# Reading an antibody interface with replication factor A protein 3

Target, replication factor A protein 3 from Mucorales (possibly one domain): MDKPTPRINSSLREKYIGQTVRVIGKLVSLSGDTAVLESTDNGQILVHVNGESRWGTDYIEVIGQVEPDFTLKEFKTTNLGNDFS

Starting antibody Fv: VH: EVQLQESGPSLVKPSQTLSLTCSVTGDSISRNGWSWIRKFPGNKLEYMGYIGIRGSTYYHPSLKSRISITRDTSKNQYYLQLNSVTTEDTATYYCARFDDLYWGQGTSVTVSS VL: DIVLTQSPATLSVTPGDSVSLSCRASQSIGSFLHWYQQKSHESPRLLIKYASQSISGIPSRFSGSGSGTDFTLSINSVETEDFGMYFCQQAFSSPNTFGGGTKLEIK

Computed backbone of the complex, before any changes:
């Protein structure tokens, strides 16, 4: 029943449509209710943010659902700091 | 209203460094990402790279060894530096906000001896 | 690299006609496709983002559709100010790439 939430990059989104995933990325843009992250494979992920998230560092982990249009509906964010390896 | 304006030389000799400035008014450059795009003769567009809201950069893989995008938030400007230019770098260069809603007018750069 | 193939290369129409411009991606890009207009001696102008999302200040006669690999920009009742170049761009994977453009010209 309780399966770990998979961590994916931008290229894997098609395989995970409808599923909750984890993505790590660099914050590129934040505007209103959307954010753009650069994934580890340099692809762009459009995130529909919730109103409670705080996007305070360069590196962010987002937990969210992959939509059919390859966007991510955010459930939770975690600030990973400005240095991440 | 947000406005962007490119400035820099219109003629650069081969092997030199091309340096362009984008001046932004009506927006703080620290609150957005910012891009450089160029248009070659023959209407071919190339996305050169961007500097993100937190200062991280992305560069086109073919340019990565010779391109730099930087910013100066106190002047509300960001910059393109392209080293070791050749005639293949002759193009119109555009600055744009990352969301593509605001573009500069473009500046024509010719690389010729 | 993801190749975007635009067709037709040139489209000649009379004002008042409705037209469709095609952009085909070499692999699936979801809805990560943007449309731009560029008139002679002007900078590009964003018309449609993410395949079908409208842009404030763009006339409603412009609309976008498609997902995956096949995308369409529709212009209902072309006006004289609409003539110029139209480009698609994918923002899905590195490097971001543009199509070769479609020239919309008066018949």
């Amino acid at each position: 029943m309780d399966k770990p939430t998979p961590r994916i990059n931008s290229s894997l989104r098609e395989k995970y449509i409808g599923q909750t995933v984890r993505v790590i990325g660099k914050l590129v843009s934040l505007s209103g209710d959307t954010a753009v992250l650069e994934s580890t494979d340099n692809g762009q992920i459009l995130v529909h943010v919730n109103g409670e998230s705080r996007w305070g560092t360069d590196y962010i982990e987002v937990i969210g659902q992959v939509e059919p249009d390859f966007t991510l509906k955010e459930f939770k964010t975690t600030n990973l700091g400005n240095d991440f390896s | 209203e947000v406005q962007l304006q490119e400035s820099g030389p219109s003629l650069v000799k081969p092997s030199q460094t091309l340096s362009l400035t984008c001046s932004v008014t009506g927006d703080s450059i620290s609150r957005n990402g910012w891009s450089w795009i160029r248009k070659f003769p023959g209407n071919k567009l190339e996305y050169m790279g961007y500097i993100g809201i937190r200062g991280s950069t992305y560069y086109h893989p073919s340019l990565k060894s010779r391109i730099s995008i930087t910013r100066d938030t106190s002047k509300n400007q960001y910059y393109l530096q392209l080293n070791s230019v050749t005639t293949e770098d002759t193009a119109t260069y555009y600055c744009a906000r990352f969301d593509d809603l605001y573009w500069g007018q473009g500046t024509s750069v010719t690389v010729s001896s | 690299d993801i190749v975007l193939t635009q067709s037709p290369a040139t489209l000649s129409v009379t004002p008042g006609d409705s037209v469709s411009l095609s952009c085909r991606a070499s692999q699936s890009i979801g809805s990560f496709l943007h449309w731009y207009q560029q008139k002679s001696h002007e900078s590009p102008r964003l018309l449609i983002k993410y395949a079908s999302q409208s842009i404030s200040g763009i006339p409603s006669r412009f609309s976008g559709s498609g997902s995956g690999t096949d995308f369409t920009l529709s212009i209902n009742s072309v006006e004289t100010e609409d003539f110029g170049m139209y480009f698609c761009q994918q923002a899905f994977s590195s490097p971001n790439t543009f199509g070769g453009g479609t020239k919309l010209e008066i018949k």

The site spans strands carrying Lys26 to Leu30, Val36, Glu38, Asn42 to Leu46, Phe70 and Thr71, with helical Arg13 and loop residues Asp58 and Asp69. The heavy chain sits around Val28, the light chain around Leu46 and Phe70.

Antibody residues are prefixed H: or L: and numbered sequentially along each chain; unprefixed residues are the target's. Each design is made from, and compared with, the template, meaning the best design so far. All structures and binding effects are computed, not measured.

## The Val28 strand and CDR-L3

Problem 1. What follows from H:Y50N, H:F98P, L:I29V and L:F92L?

Solution. Predicted binding is greatly reduced, and no reliable pose emerges. In the template, H:Tyr50 and H:Phe98 cover Val28, L:Phe92 lies against Arg13 and Phe70, and L:Ile29 grazes Phe70. Removing three rings probably strips too much contact surface.

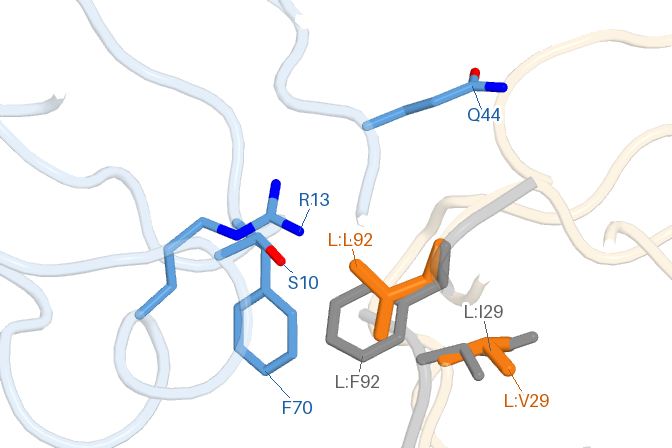
L:F92L and L:I29V, laid onto the template's pose near Arg13 and Phe70, with old side chains gray, new ones orange and target residues blue. Only one of the repeated predictions is pictured each time, with dashes for its possible hydrogen bonds; only those that persist from model to model count as bonds in the text.

Problem 2. How do H:R31F, H:G52I and L:S93N fare?

Solution. Predicted affinity is higher, making this the template. H:Ile52 packs against Lys26, Leu27 and Val28, where glycine only brushed Val28, and H:Arg54 gains a salt bridge to Asp58. H:Phe31 has no steady contact, and L:Asn93 only skims Asn42 to Gln44. Added packing may help, but the replacements cannot be credited separately.

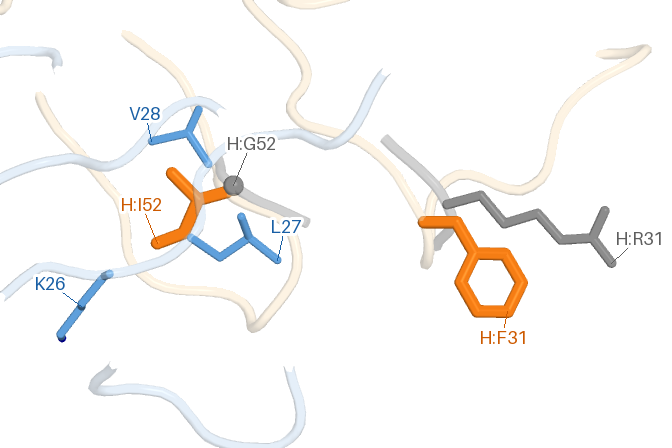
H:G52I and H:R31F, with Lys26, Leu27 and Val28.

Problem 3. What about H:F98S, L:F92L and L:N93S?

Solution. The calculation strongly disfavors them and finds no dependable pose. As in design 1, the rings covering Val28 and Val36 (H:Phe98) and Arg13 and Phe70 (L:Phe92) are both gone, suggesting that at least one matters.

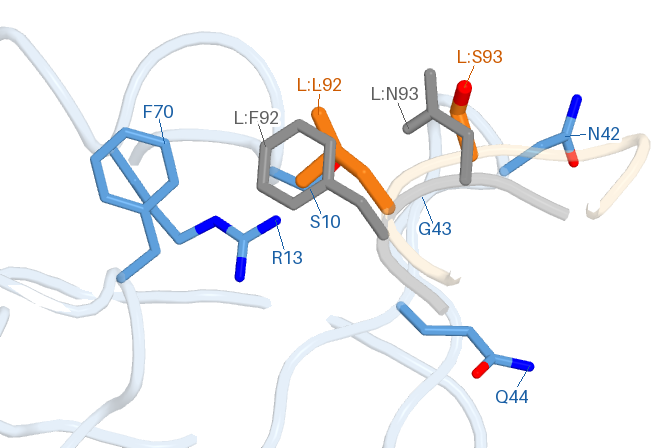
L:F92L and L:N93S, with Arg13, Gln44 and Phe70.

Problem 4. What does L:F92Y do alone?

Solution. Predicted binding is improved, and the tyrosine is carried forward. Like phenylalanine, it packs against Arg13 and Phe70 and forms a backbone hydrogen bond with Gln44. A ring suits both neighbors, but these unchanged contacts do not explain the hydroxyl's benefit.

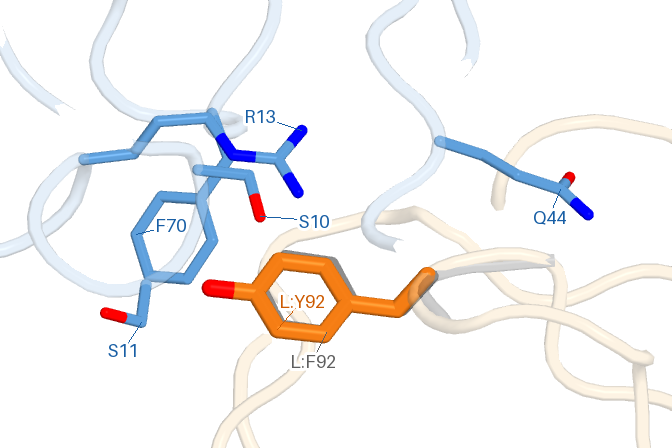
L:F92Y, with Ser10, Arg13 and Phe70.

Problem 5. How do L:S31E, L:Y92L, L:S94K and L:N96L compare?

Solution. Predicted affinity is far lower, with no trustworthy pose. Besides removing a ring, this design replaces L:Ser94 and L:Asn96, which both hydrogen-bond to Gln44, the serine also to Glu38. Glutamate at L:31, whose backbone pairs with Asp69, may add charge repulsion.

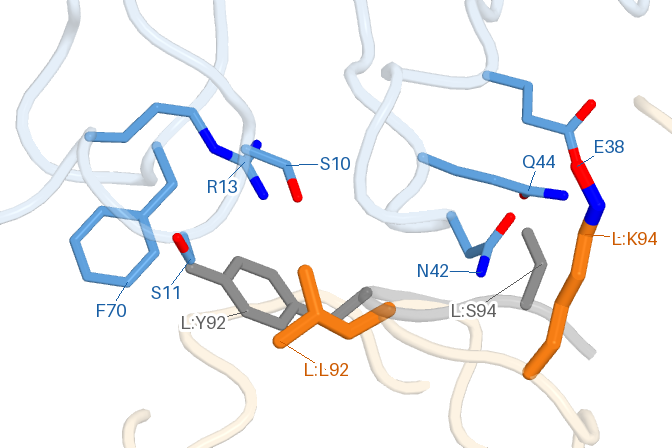
L:Y92L and L:S94K, with Arg13, Glu38, Gln44 and Phe70.

## CDR-H2 and the light-chain loops

Problem 6. What is the effect of H:S56Y, H:F98R, L:F32W and L:Y50M?

Solution. They are computed to be highly unfavorable, and the antibody docks differently. L:Trp32 meets Phe75 instead of the patch around Leu46 and Phe70, and L:Met50 loses Leu46. H:Tyr56 leaves Lys26 for Pro68 and Asp69, while H:Arg98 pairs with Glu67 but approaches the like-charged Lys73. The original hydrophobic site around Val28 plausibly suits arginine poorly.

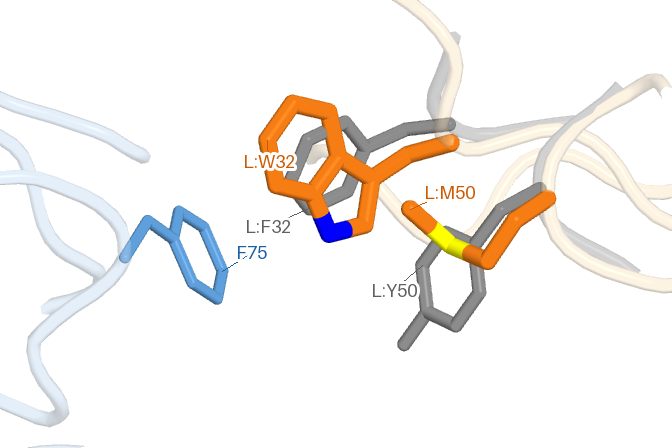
L:F32W and L:Y50M near Phe75, with the old binder laid onto the new pose.

Problem 7. How does H:Y58W fare in CDR-H2?

Solution. Predicted binding is reduced. Tyrosine packs against Glu38, whereas tryptophan only brushes Glu38 and Asn42, and H:Ser56 loses its hydrogen bond to Lys26. The larger ring seems to fit less well.

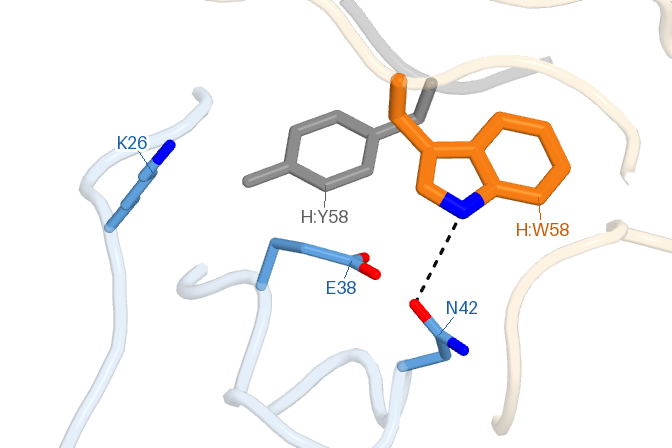
H:Y58W, with Lys26, Glu38 and Asn42.

Problem 8. And L:I29V alone, in CDR-L1?

Solution. Predicted affinity is lower. Both side chains merely graze Phe70, so the contacts offer no explanation; isoleucine may better support the loop.

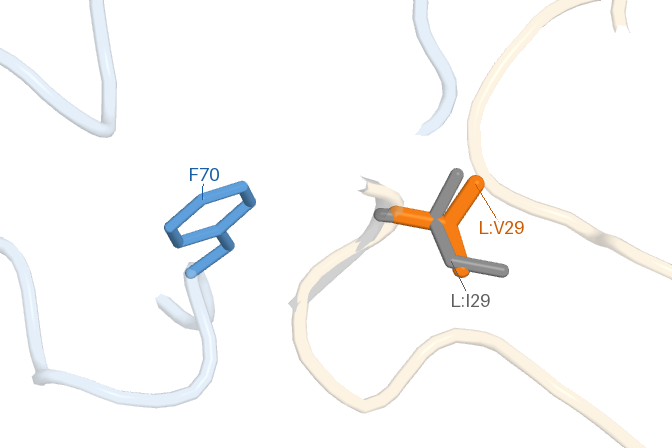
L:I29V beside Phe70.

Problem 9. What follows from H:G33A, H:I52A, H:R54H and L:F32Y?

Solution. The calculation favors this design, which becomes the template. L:Tyr32 keeps phenylalanine's packing on Leu46, Phe70 and Thr71, adding hydrogen bonds to Arg13 and the backbones of Leu46 and Phe70. H:Ala33 trades glycine's backbone bond with Val28 for packing, H:Ala52 retains only Val28, and H:His54 rests against Asp58 without arginine's salt bridge. The new hydrogen bonds may contribute, though four things change at once.

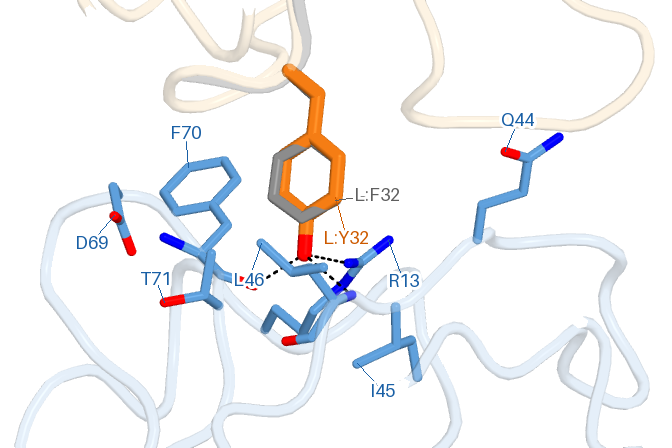
L:F32Y, with Arg13, Leu46, Phe70 and Thr71.

Problem 10. How do L:G30L, L:Y32F and L:Y92F compare?

Solution. Predicted binding is sharply reduced. L:Leu30 presses against Glu14 and Phe70, which glycine scarcely reached. L:Phe32 now touches only Arg13, L:Phe92 keeps only its backbone bond to Gln44, and L:Ser31 loses Asp69. The added bulk may push both rings off their patch.

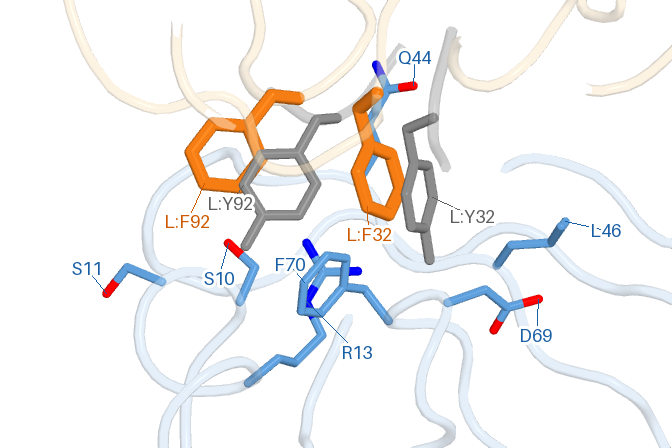
L:Y32F and L:Y92F, with Arg13, Leu46 and Phe70.

## The heavy-chain loops around Val28

Problem 11. What do H:I53L, H:S56M, H:F98V and L:S31A do?

Solution. Together they are computed to be unfavorable. H:Leu53 keeps Leu27 and the backbone bond to Val28 but stops packing on Val28, and H:Val98 loses both Val28 and Val36. H:Met56 gains Lys26, Asp58 and Tyr59, and L:Ala31 preserves the backbone bond to Asp69. Uncovering Val28 probably outweighs the gains.

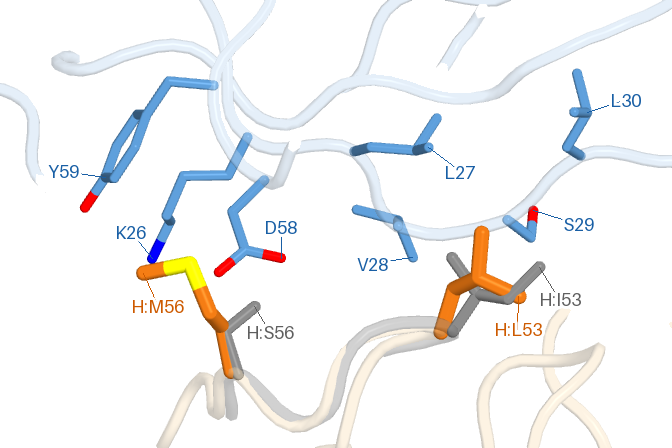
H:I53L and H:S56M, with Lys26, Leu27, Val28 and Asp58.

Problem 12. What about H:N32Y, H:F98Y and L:N93F?

Solution. Predicted binding is essentially unchanged, and the template stays. H:Tyr98 keeps Val28 and Val36, adding Ser29 and a hydrogen bond to Gln44. L:Phe93 turns glancing contact into packing on Ser11 and Asp41 to Gly43, while H:32 still has no steady partner. Extra contacts need not bring a predicted gain.

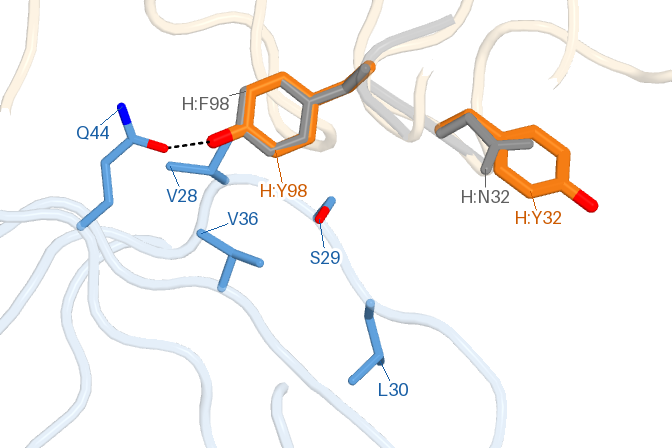
H:F98Y and H:N32Y, with Val28, Val36 and Gln44.

## The surface around Arg13 and Phe70

Problem 13. How do H:Y58N, L:Y32S and L:Y92I fare?

Solution. Predicted affinity is much lower. H:Asn58 gains a hydrogen bond to Glu38, and L:Ile92 keeps tyrosine's partners, but L:Ser32 makes no steady contact. Serine is presumably too short to cover Leu46 and Phe70 or reach Arg13.

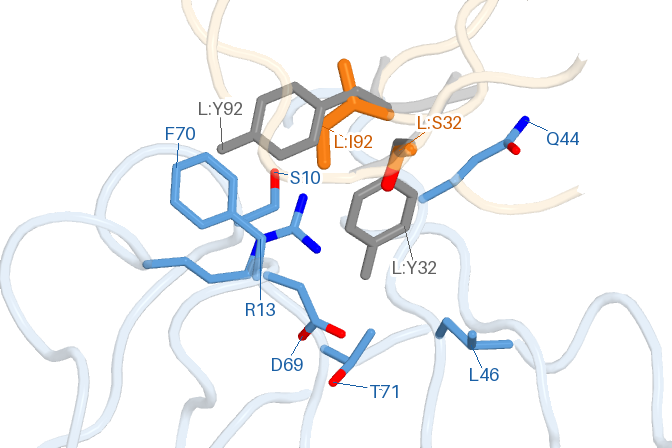
L:Y92I and L:Y32S, with Arg13, Leu46 and Phe70.

Problem 14. What is the effect of L:S31L, L:Y32Q and L:Y92E?

Solution. This design is heavily disfavored by the calculation. L:Glu92 forms a salt bridge with Arg13 but gives up Phe70. L:Gln32 only skims Leu46, Asp69 and Thr71, and L:Leu31 swaps the backbone bond with Asp69 for packing. One charge pair apparently cannot offset these losses.

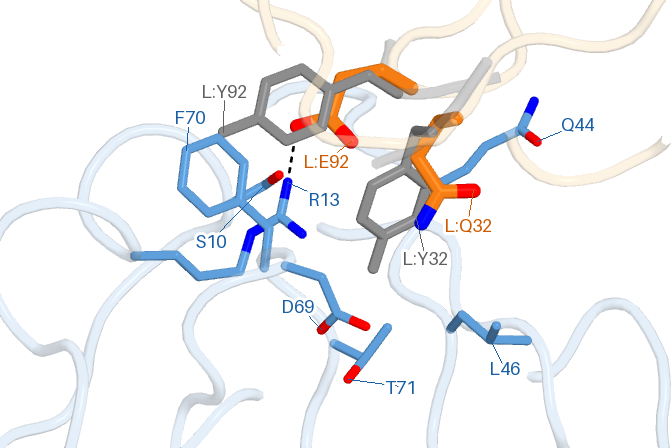
L:Y92E and L:Y32Q, with Arg13, Leu46 and Phe70.

Problem 15. How do H:I29V, L:Y32F, L:Y92F and L:P95S compare?

Solution. Predicted binding is reduced. Both rings keep their packing, but L:32 loses its hydrogen bonds, and L:Ser94 loses those to Glu38 and Gln44. H:29 and L:95 have no steady contact before or after. The missing hydroxyls may be responsible, and the milder loss than in design 10 suggests that leucine at L:30 is costly.

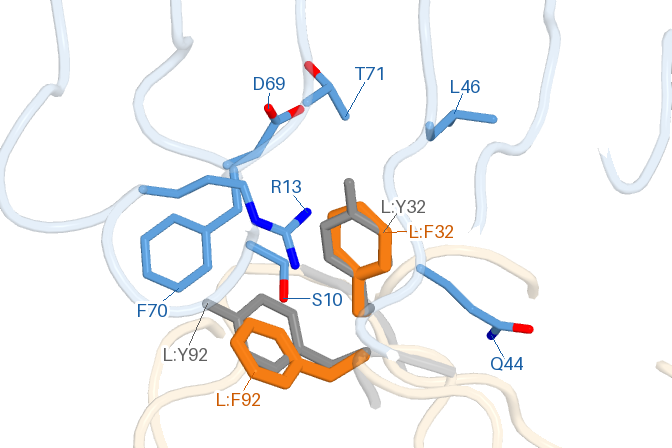
L:Y32F and L:Y92F, with Arg13, Gln44, Leu46 and Phe70.

## The strands carrying Gln44 and Val28

Problem 16. What follows from L:S28L, L:Y50I and L:N96D?

Solution. Predicted affinity is far lower, and the pose cannot be assigned reliably. In the template these positions meet Phe70, Leu46 and Gln44, respectively. Aspartate cannot donate a side-chain hydrogen bond as asparagine can, and isoleucine lacks tyrosine's flat face, but the cause is not isolated.

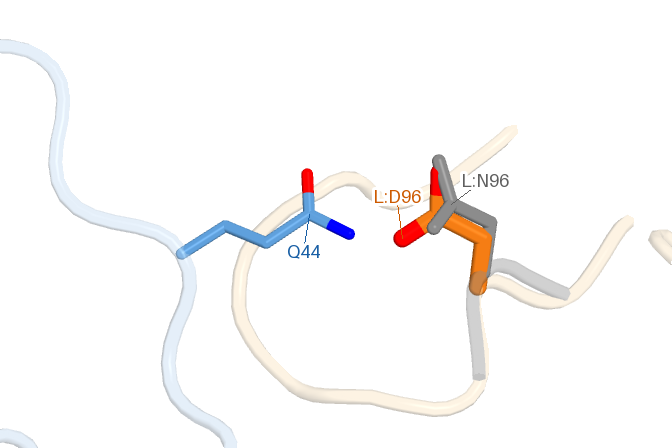
L:N96D, laid onto the template's pose beside Gln44.

Problem 17. What does H:A52I do alone?

Solution. It is computed to be unfavorable. Isoleucine adds Lys26 to alanine's contact with Val28, and neighbors gain contacts too, but H:Ile53 loses its backbone bond with Val28. Although isoleucine arrived with the gain in design 2, where it replaced glycine, alanine seems to let this template's loop pair better with the strand.

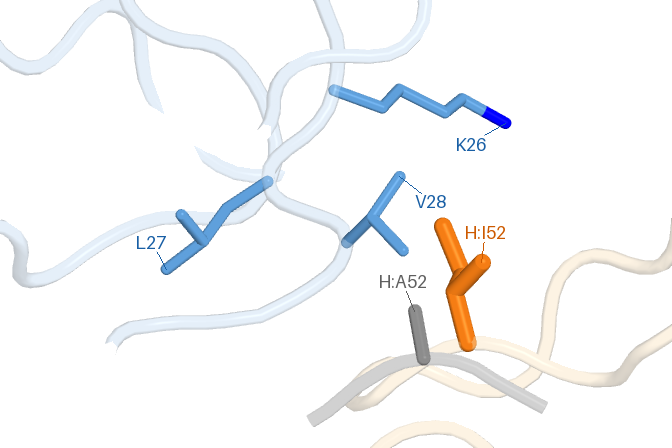
H:A52I, with Lys26, Leu27 and Val28.

## What the target wants

Design 9 is the overall best, with a confidently modelled interface and predicted binding far better than at the start. It carries H:R31F, H:G33A, H:G52A, H:R54H, L:F32Y, L:F92Y and L:S93N.

Its sequence: VH: EVQLQESGPSLVKPSQTLSLTCSVTGDSISFNAWSWIRKFPGNKLEYMGYIAIHGSTYYHPSLKSRISITRDTSKNQYYLQLNSVTTEDTATYYCARFDDLYWGQGTSVTVSS VL: DIVLTQSPATLSVTPGDSVSLSCRASQSIGSYLHWYQQKSHESPRLLIKYASQSISGIPSRFSGSGSGTDFTLSINSVETEDFGMYFCQQAYNSPNTFGGGTKLEIK

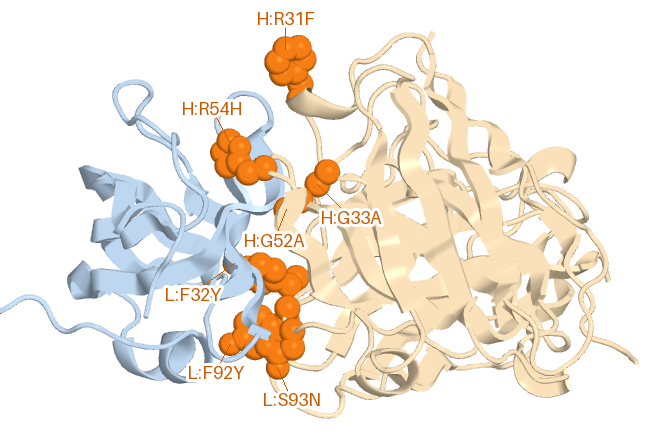
The whole final complex, with the target pale blue, the binder pale orange and side chains that differ from the start as orange spheres.

On the light chain, the predictions favor tyrosines at L:32 and L:92, covering Leu46, Phe70 and Arg13, with L:Tyr32 also supplying hydrogen bonds. They support keeping L:Tyr50 against Leu46, L:Ile29 and L:Gly30 in CDR-L1, and small polar side chains at L:94 and L:96 facing Gln44.

On the heavy chain, they favor hydrophobic cover for Val28: H:Tyr50, H:Ile53 with its backbone bond intact, alanines at H:33 and H:52, and a ring at H:98, where tyrosine also appears tolerated.

They disfavor tryptophan at H:58, isoleucine in place of H:Ala52, and designs that trade the central rings for small, aliphatic or charged side chains. Evidence is firmest for L:Tyr92, L:Ile29, H:Ala52 and H:Tyr58, each tested by a single replacement; the other preferences are inferred from combinations.